The target is ESAT-6-like protein.

Target sequence: MAGQFRVTEDELTKLSGDISTVNGQLQGEIRRLNGVIDQIAGGWQGQAAQSYRQLQERWNADAKRMSDILNDIKEAVDSTRSNYSASEEQQNSEISKIMSDFG

Starting binder sequence: SSLEIFEEQIDLARMFMDSDSKEEKKEIIKRFRKVVKKGEKENSFLAKIGKIVLLILIVLHNN

A model of the two together, with the target as the first chain:
Amino acid sequence: MAGQFRVTEDELTKLSGDISTVNGQLQGEIRRLNGVIDQIAGGWQGQAAQSYRQLQERWNADAKRMSDILNDIKEAVDSTRSNYSASEEQQNSEISKIMSDFG
Amino acid sequence: SSLEIFEEQIDLARMFMDSDSKEEKKEIIKRFRKVVKKGEKENSFLAKIGKIVLLILIVLHNN
């Protein structure tokens, strides 16, 4: 019984770590893009600079939206892992009723 | 373009998280896999991101 729980928890831990890694890589790439566009826009005037700033805004907004989704997923994964770490016996009757909406 | 592929990944991931239907989620995963394939041809970073997000969605759907 305990061995099966540990294997599942290990898989959730790896998944949580992979989510964090992806989120960090996304943020790093956006910082790099922002730096490049800031240098270009800082030296340019007119429509070309404006087009790059609009692209920058789309990437930043899109990166935030993906990061928010990844954080929501990580919270769900971490919550599932925490429940497995807690005693299942102690929490079966009460936590199941409370968590029925959680899915 | 790379930005359009990323935006499609974002849209599909949001649709997955908002859906209450297992059948709809299954269809979203099929669409996501196609978008990941497109990303592989365009941008190696998007391919990496897309593959990991796809695996996450599959795990969520099956559990």
């Amino acid at each position: 019984m305990a061995g099966q729980f540990r294997v599942t928890e290990d898989e959730l831990t790896k998944l949580s770590g992979d989510i964090s890694t992806v989120n960090g890589q996304l943020q790093g790439e956006i910082r790099r893009l922002n730096g490049v566009i800031d240098q270009i826009a800082g030296g340019w005037q007119g429509q070309a600079a404006q087009s790059y700033r609009q692209l920058q805004e789309r990437w930043n907004a899109d990166a935030k939206r993906m990061s928010d989704i990844l954080n929501d997923i990580k919270e769900a994964v971490d919550s599932t892992r925490s429940n497995y770490s807690a005693s299942e016996e102690q929490q079966n009757s009460e936590i199941s009723k409370i968590m029925s909406d959680f899915g | 373009s790379s930005l359009e592929i990323f935006e499609e990944q974002i849209d599909l991931a949001r649709m997955f998280m908002d859906s209450d239907s297992k059948e709809e989620k299954k269809e979203i995963i099929k669409r996501f896999r196609k978008v990941v394939k497109k990303g592989e041809k365009e941008n190696s970073f998007l391919a990496k991101i897309g593959k990991i997000v796809l695996l996450i969605l599959i795990v969520l759907h099956n559990n």

All structures and binding effects here are computed predictions rather than measurements.

## Mutant 1: R14->Y

Problem: In the starting binder, the first baseline, R14 on helix 1 rests against target I69. Is binding predicted to be lost with R14->Y?

Solution: Yes, predicted binding declines, and the baseline stays. No reliable pose emerges, so the cause is uncertain, but a rigid ring may fit less well than flexible arginine.

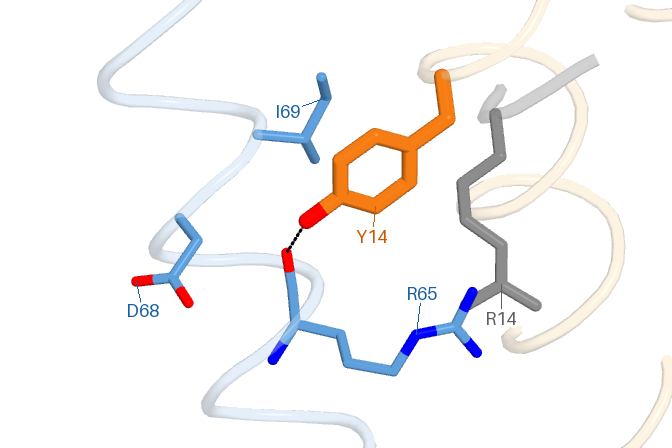
R14->Y with target R65, D68 and I69, showing the old side chain in gray, the new in orange and target residues in blue. Here and below, any dashes link polar atoms that lie close in one sampled model; a bond that most other predictions lack is treated as absent in the text.

## Mutant 2: L57->D

Problem: Binder L57, on helix 3, only grazes target I73. Does L57->D make a better or a worse binder?

Solution: A far worse one is predicted, with no dependable pose. Aspartate favors helices less than leucine does, and its charge may disturb the binder's own packing.

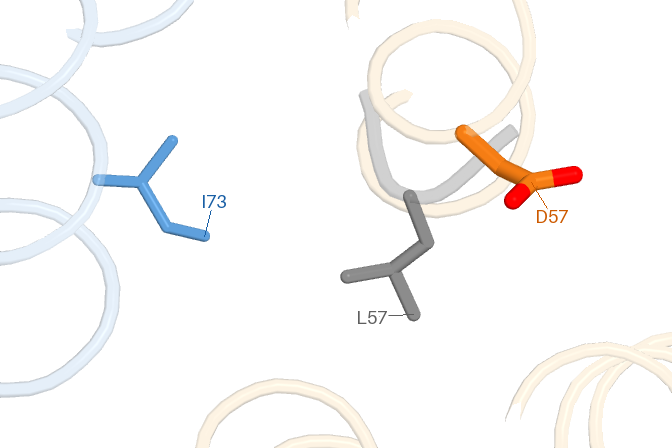
L57->D laid onto the baseline pose, with target I73.

## Mutant 3: E7->H

Problem: Binder E7, on helix 1, forms a salt bridge with target R58 and lies against the like-charged target D62. Predict the direction in which E7->H shifts affinity.

Solution: Downward; predicted affinity drops sharply, and the pose is uncertain. Histidine is mostly neutral, so losing the salt bridge probably outweighs any relief from repulsion.

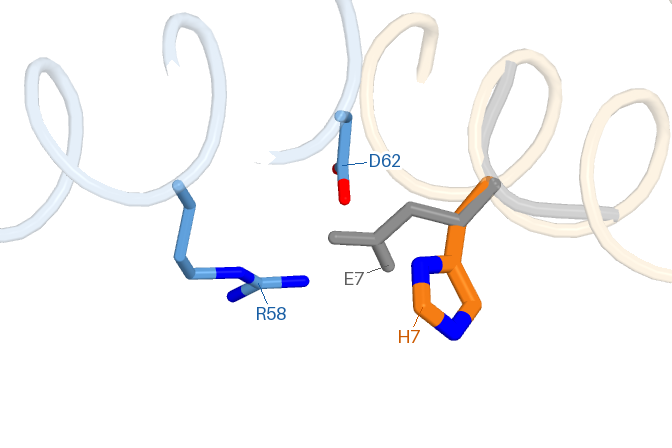
E7->H laid onto the baseline pose, with target R58 and D62.

## Mutant 4: L3->M

Problem: Binder L3, on helix 1, sits against target R58 and W59. Assess whether L3->M damages binding.

Solution: It doesn't; predicted binding is stable, and the baseline keeps leucine. M3 retains both contacts and also reaches target L55, suggesting that a flexible hydrophobic chain of similar size serves about equally well.

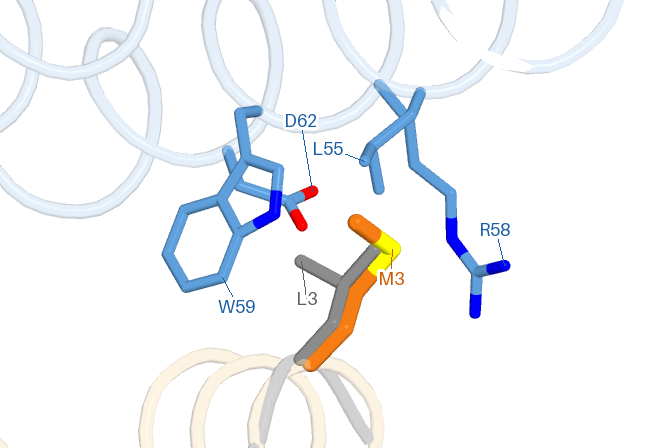
L3->M with target L55, R58, W59 and D62, the baseline overlaid on the new pose.

## Mutant 5: I49->L

Problem: Binder I49, on helix 3, touches target V22. What happens to binding in the I49->L mutant?

Solution: It is predicted to go up, and this mutant becomes the baseline. L49 keeps target V22 and adds M66. Branching farther from the backbone probably lets it fill the space between these nonpolar residues.

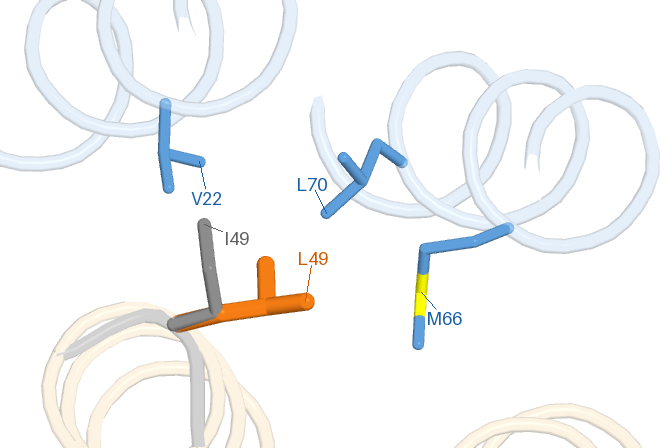
I49->L with target V22, M66 and L70, the earlier binder overlaid on the new pose.

## Mutant 6: L3->Y

Problem: Binder L3 still meets target R58 and W59. Is binding predicted to be lost with L3->Y?

Solution: Yes, predicted binding declines steeply. The binder cannot be placed reliably, but tyrosine's broad, stiff ring may be too bulky for a site that accepts leucine and methionine.

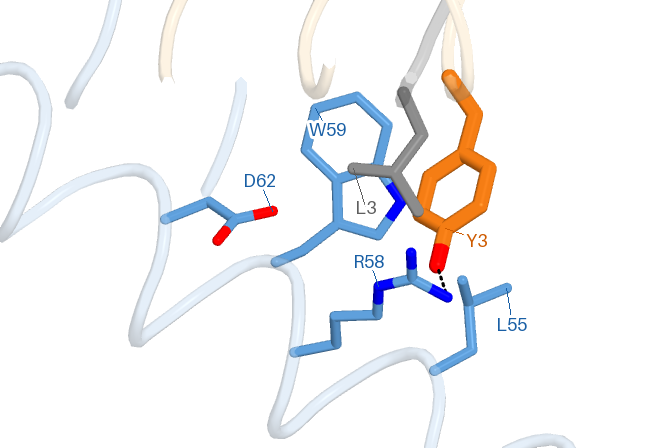
L3->Y with target L55, R58, W59 and D62.

## Mutant 7: L3->P

Problem: L3->P replaces the same binder leucine beside target R58 and W59. Is the result a better or a worse binder?

Solution: A worse binder, by prediction. P3 touches target W59 but loses R58. Proline's compact ring probably lacks the reach, and it may also alter the start of helix 1.

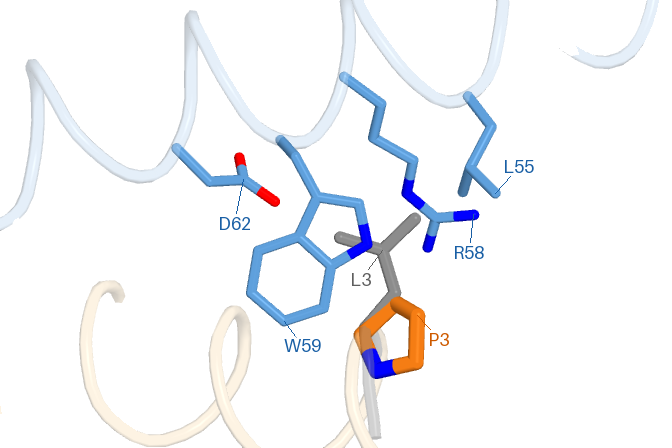
L3->P with target L55, R58, W59 and D62.

## Mutant 8: G39->A

Problem: Binder G39, on helix 2, makes no lasting contact with the target. Predict the direction in which G39->A shifts affinity.

Solution: Upward; predicted affinity rises, and A39 joins L49 in the baseline. Alanine makes no lasting contact either, so it may act by steadying the helix. Elsewhere, binder S2 gains target W59 and binder A13 leaves target I69. Binder R14 loses a salt bridge that the preceding baseline makes with target D72, and sits near the like-charged R65. These shifts do not readily explain the gain.

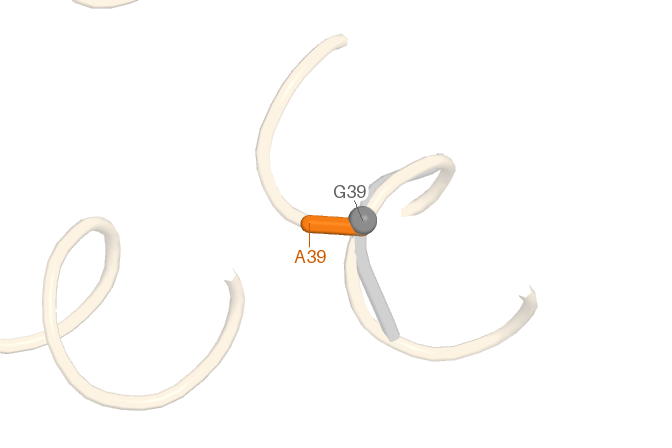
G39->A, the earlier binder overlaid on the new pose, with no target residue close enough to draw.

## Mutant 9: R14->M

Problem: Binder R14 now lies near the positive charge of target R65. Assess whether R14->M damages binding.

Solution: It does; predicted binding suffers badly, and no trustworthy pose results. Removing an apparent repulsion is not enough, perhaps because arginine's long, charged side chain suits the wider surface, including target D72.

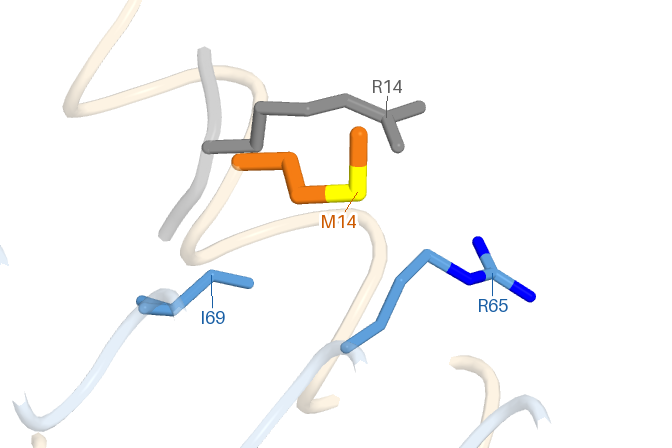
R14->M with target R65 and I69.

## Mutant 10: L60->M

Problem: Binder L60, late in helix 3, nestles against target A76 and V77. What happens to binding with L60->M?

Solution: It is predicted to fall a long way. M60 trades both contacts for target I73, while binder A13 regains target I69 and binder S2 loses target W59. Leucine's branched tip probably fits its patch better than a straight chain.

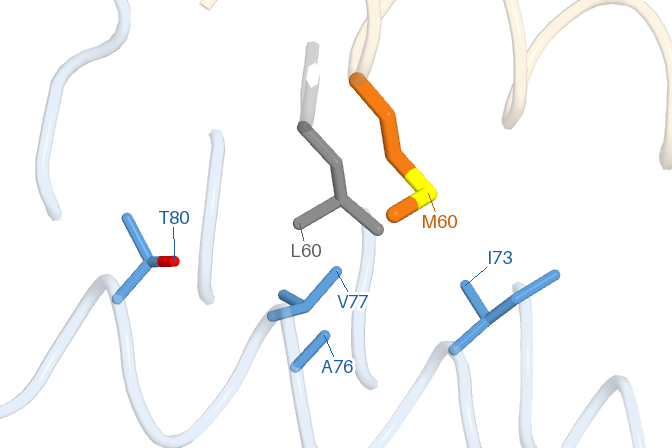
L60->M with target I73, A76, V77 and T80.

## Mutant 11: I52->L

Problem: Binder I52, on helix 3, contacts target D18 and V22. Is binding predicted to be lost with I52->L?

Solution: No, predicted binding is preserved, and the baseline keeps isoleucine. L52 holds both contacts and adds target I19 and F102. Binder A13 and N62 gain target I69 and F5, respectively, binder R14 leaves target R65 for a salt bridge with D72, and binder F45 loses target V22. The added contacts bring no clear benefit, perhaps because either isomer covers the site adequately.

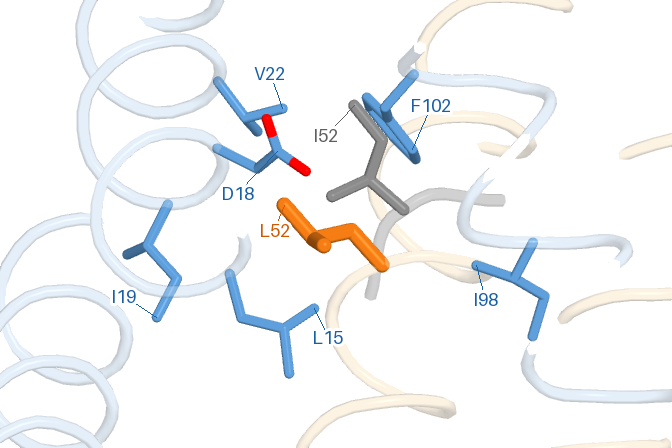
I52->L with target L15, D18, I19, V22, I98 and F102.

## Mutant 12: V53->W

Problem: Binder V53, on helix 3, just brushes target L70 and I73. Does V53->W make a better or a worse binder?

Solution: A much worse one is expected, and its pose is unresolved. Light contact need not mean spare room, and tryptophan may wedge the helices apart.

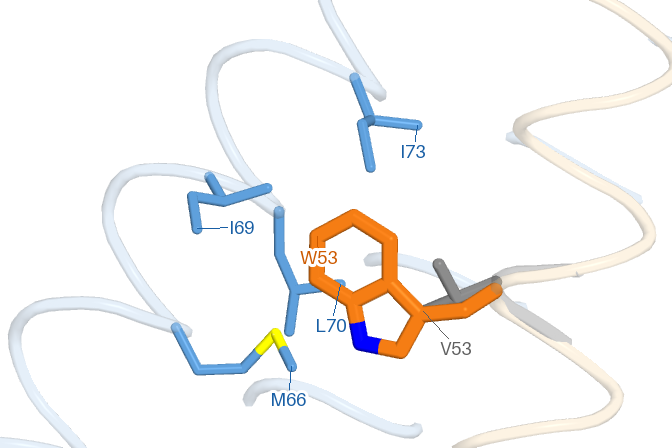
V53->W laid onto the baseline pose, with target M66, I69, L70 and I73.

## Mutant 13: L60->F

Problem: Binder L60 covers target A76 and V77. Predict the direction in which L60->F shifts affinity.

Solution: Downward; predicted affinity drops greatly. F60 keeps only target A76. Although binder A13 gains target I69, binder F45 and L49 lose target V22, and binder K48 loses its hydrogen bond to target Q25. The larger ring may lever helix 3 out of position.

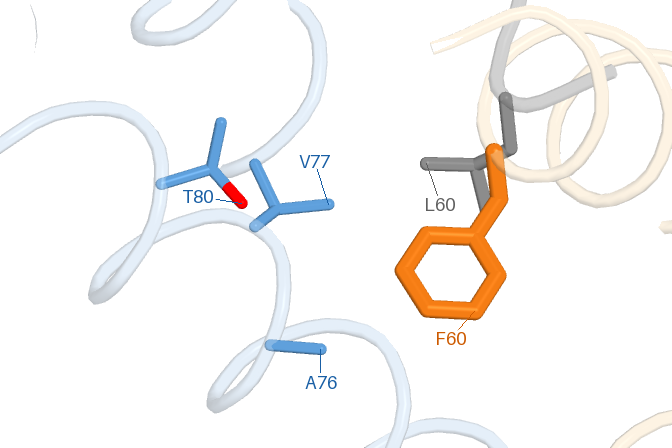
L60->F with target A76, V77 and T80.

## Mutant 14: R14->E

Problem: R14->E reverses the charge of the binder residue near target R65. Assess whether this damages binding.

Solution: It does; predicted binding suffers. Yet E14 forms a salt bridge with target R65 and touches I69, while binder A13 and L60 gain target I69 and I73, respectively. These favorable-looking contacts do not explain the decline.

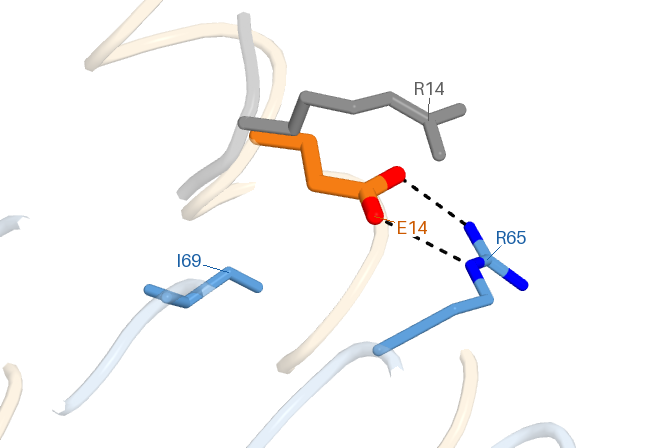
R14->E with target R65 and I69.

## Mutant 15: I56->W

Problem: Binder I56, on helix 3, lies among target L15, I19 and I73. What happens to binding with I56->W?

Solution: It is predicted to go far down. W56 keeps those neighbors and adds target V77. Binder A13 and K48 gain target I69 and F102, respectively, and binder R33 forms a salt bridge with target E94, but binder F45 loses target V22. The bulky ring probably strains the fit despite touching more.

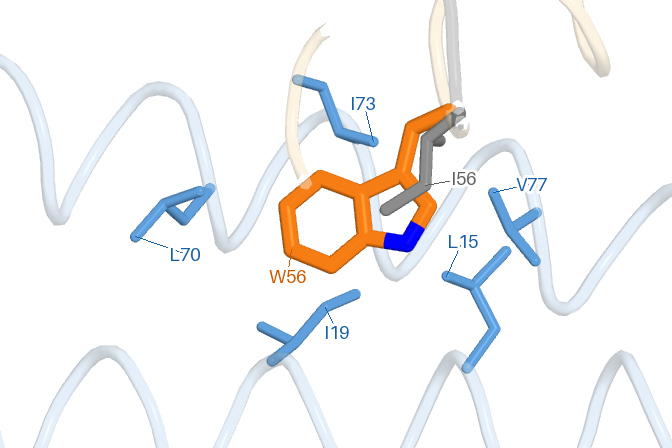
I56->W with target L15, I19, L70, I73 and V77, the baseline overlaid on the new pose.

## Mutant 16: L3->S

Problem: Binder L3 leans on target R58 and W59. Is binding predicted to be lost with L3->S?

Solution: Yes, predicted binding declines severely, leaving no credible pose. Small, polar serine probably cannot cover the target's tryptophan as leucine or methionine does.

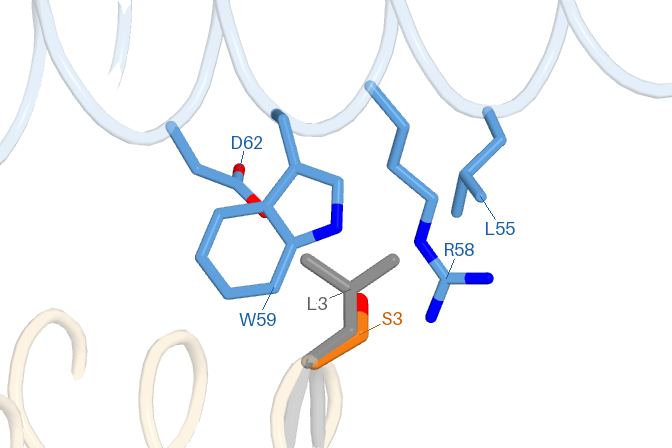
L3->S laid onto the baseline pose, with target L55, R58, W59 and D62.

## Mutant 17: I56->A

Problem: Binder I56 touches target L15, I19 and I73. Does I56->A make a better or a worse binder?

Solution: A better binder is predicted, and the replacement enters the baseline. A56 touches only target L15, but binder I52 gains target I19 and binder N63 gains target T80. A small, helix-favoring residue may let helix 3 settle closer, consistent with tryptophan's poor showing.

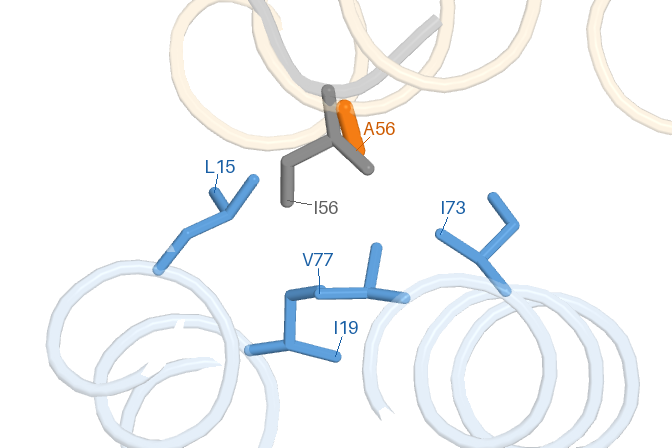
I56->A with target L15, I19, I73 and V77.

## Mutant 18: M17->V

Problem: Binder M17, on helix 1, lies against target D72 and I73. Predict the direction in which M17->V shifts affinity.

Solution: Neither direction; predicted affinity is about unchanged, and methionine stays. V17 loses target D72 but keeps I73, suggesting that the nonpolar contact is sufficient.

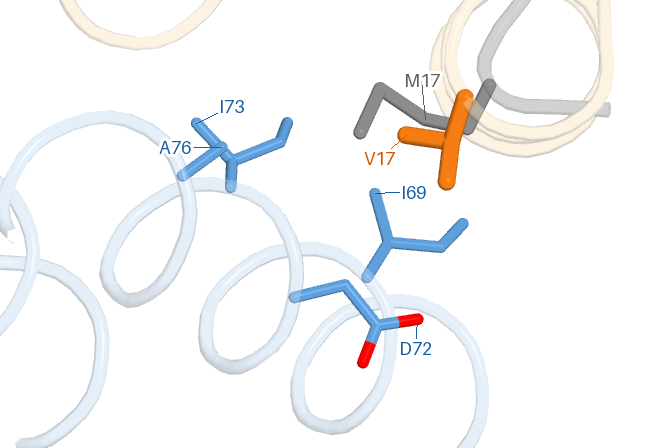
M17->V with target I69, D72, I73 and A76.

## What the target wants

The best design carries I49->L, G39->A and I56->A, and its predicted binding is far better than that of the start.

Final sequence: SSLEIFEEQIDLARMFMDSDSKEEKKEIIKRFRKVVKKAEKENSFLAKLGKIVLLALIVLHNN

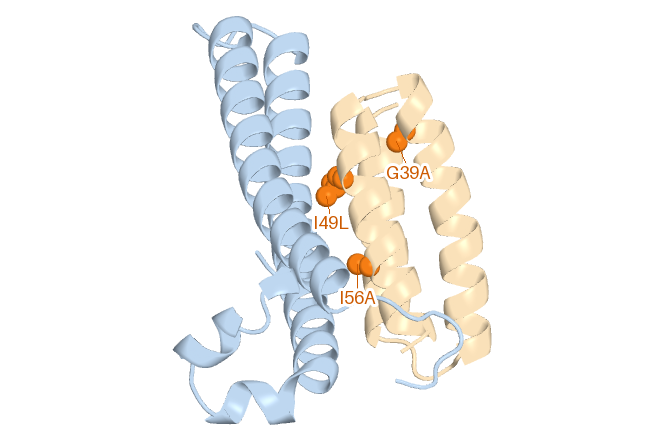
The whole final complex, with the target in pale blue, the binder in pale orange and side chains that differ from the start as orange spheres.

The predictions favor a largely nonpolar interface carried by binder helices 1 and 3. On helix 1, they favor leucine or methionine at position 3 against target W59, glutamate at 7 paired with target R58, and arginine at 14 beside target I69. Position 17 accepts methionine or valine against target I73. Binder F6 and I10 both meet target D62 and M66, though neither is varied.

On helix 3, they favor leucine at 49 against target V22, M66 and L70, isoleucine or leucine at 52, alanine at 56 beside target L15, and leucine at 60 against target A76 and V77. Binder F45 adds packing, and binder K48 and the terminal N63 form hydrogen bonds to target Q25 and Y84, respectively; these too are untested. Away from the interface, alanine is preferred to glycine at 39.

The predictions argue against aromatic bulk at binder positions 3, 53, 56 and 60, serine or proline at 3, aspartate at 57, methionine at 60, and giving up E7 or R14. Overall, they favor side chains sized to their sites over those that simply touch more of the target.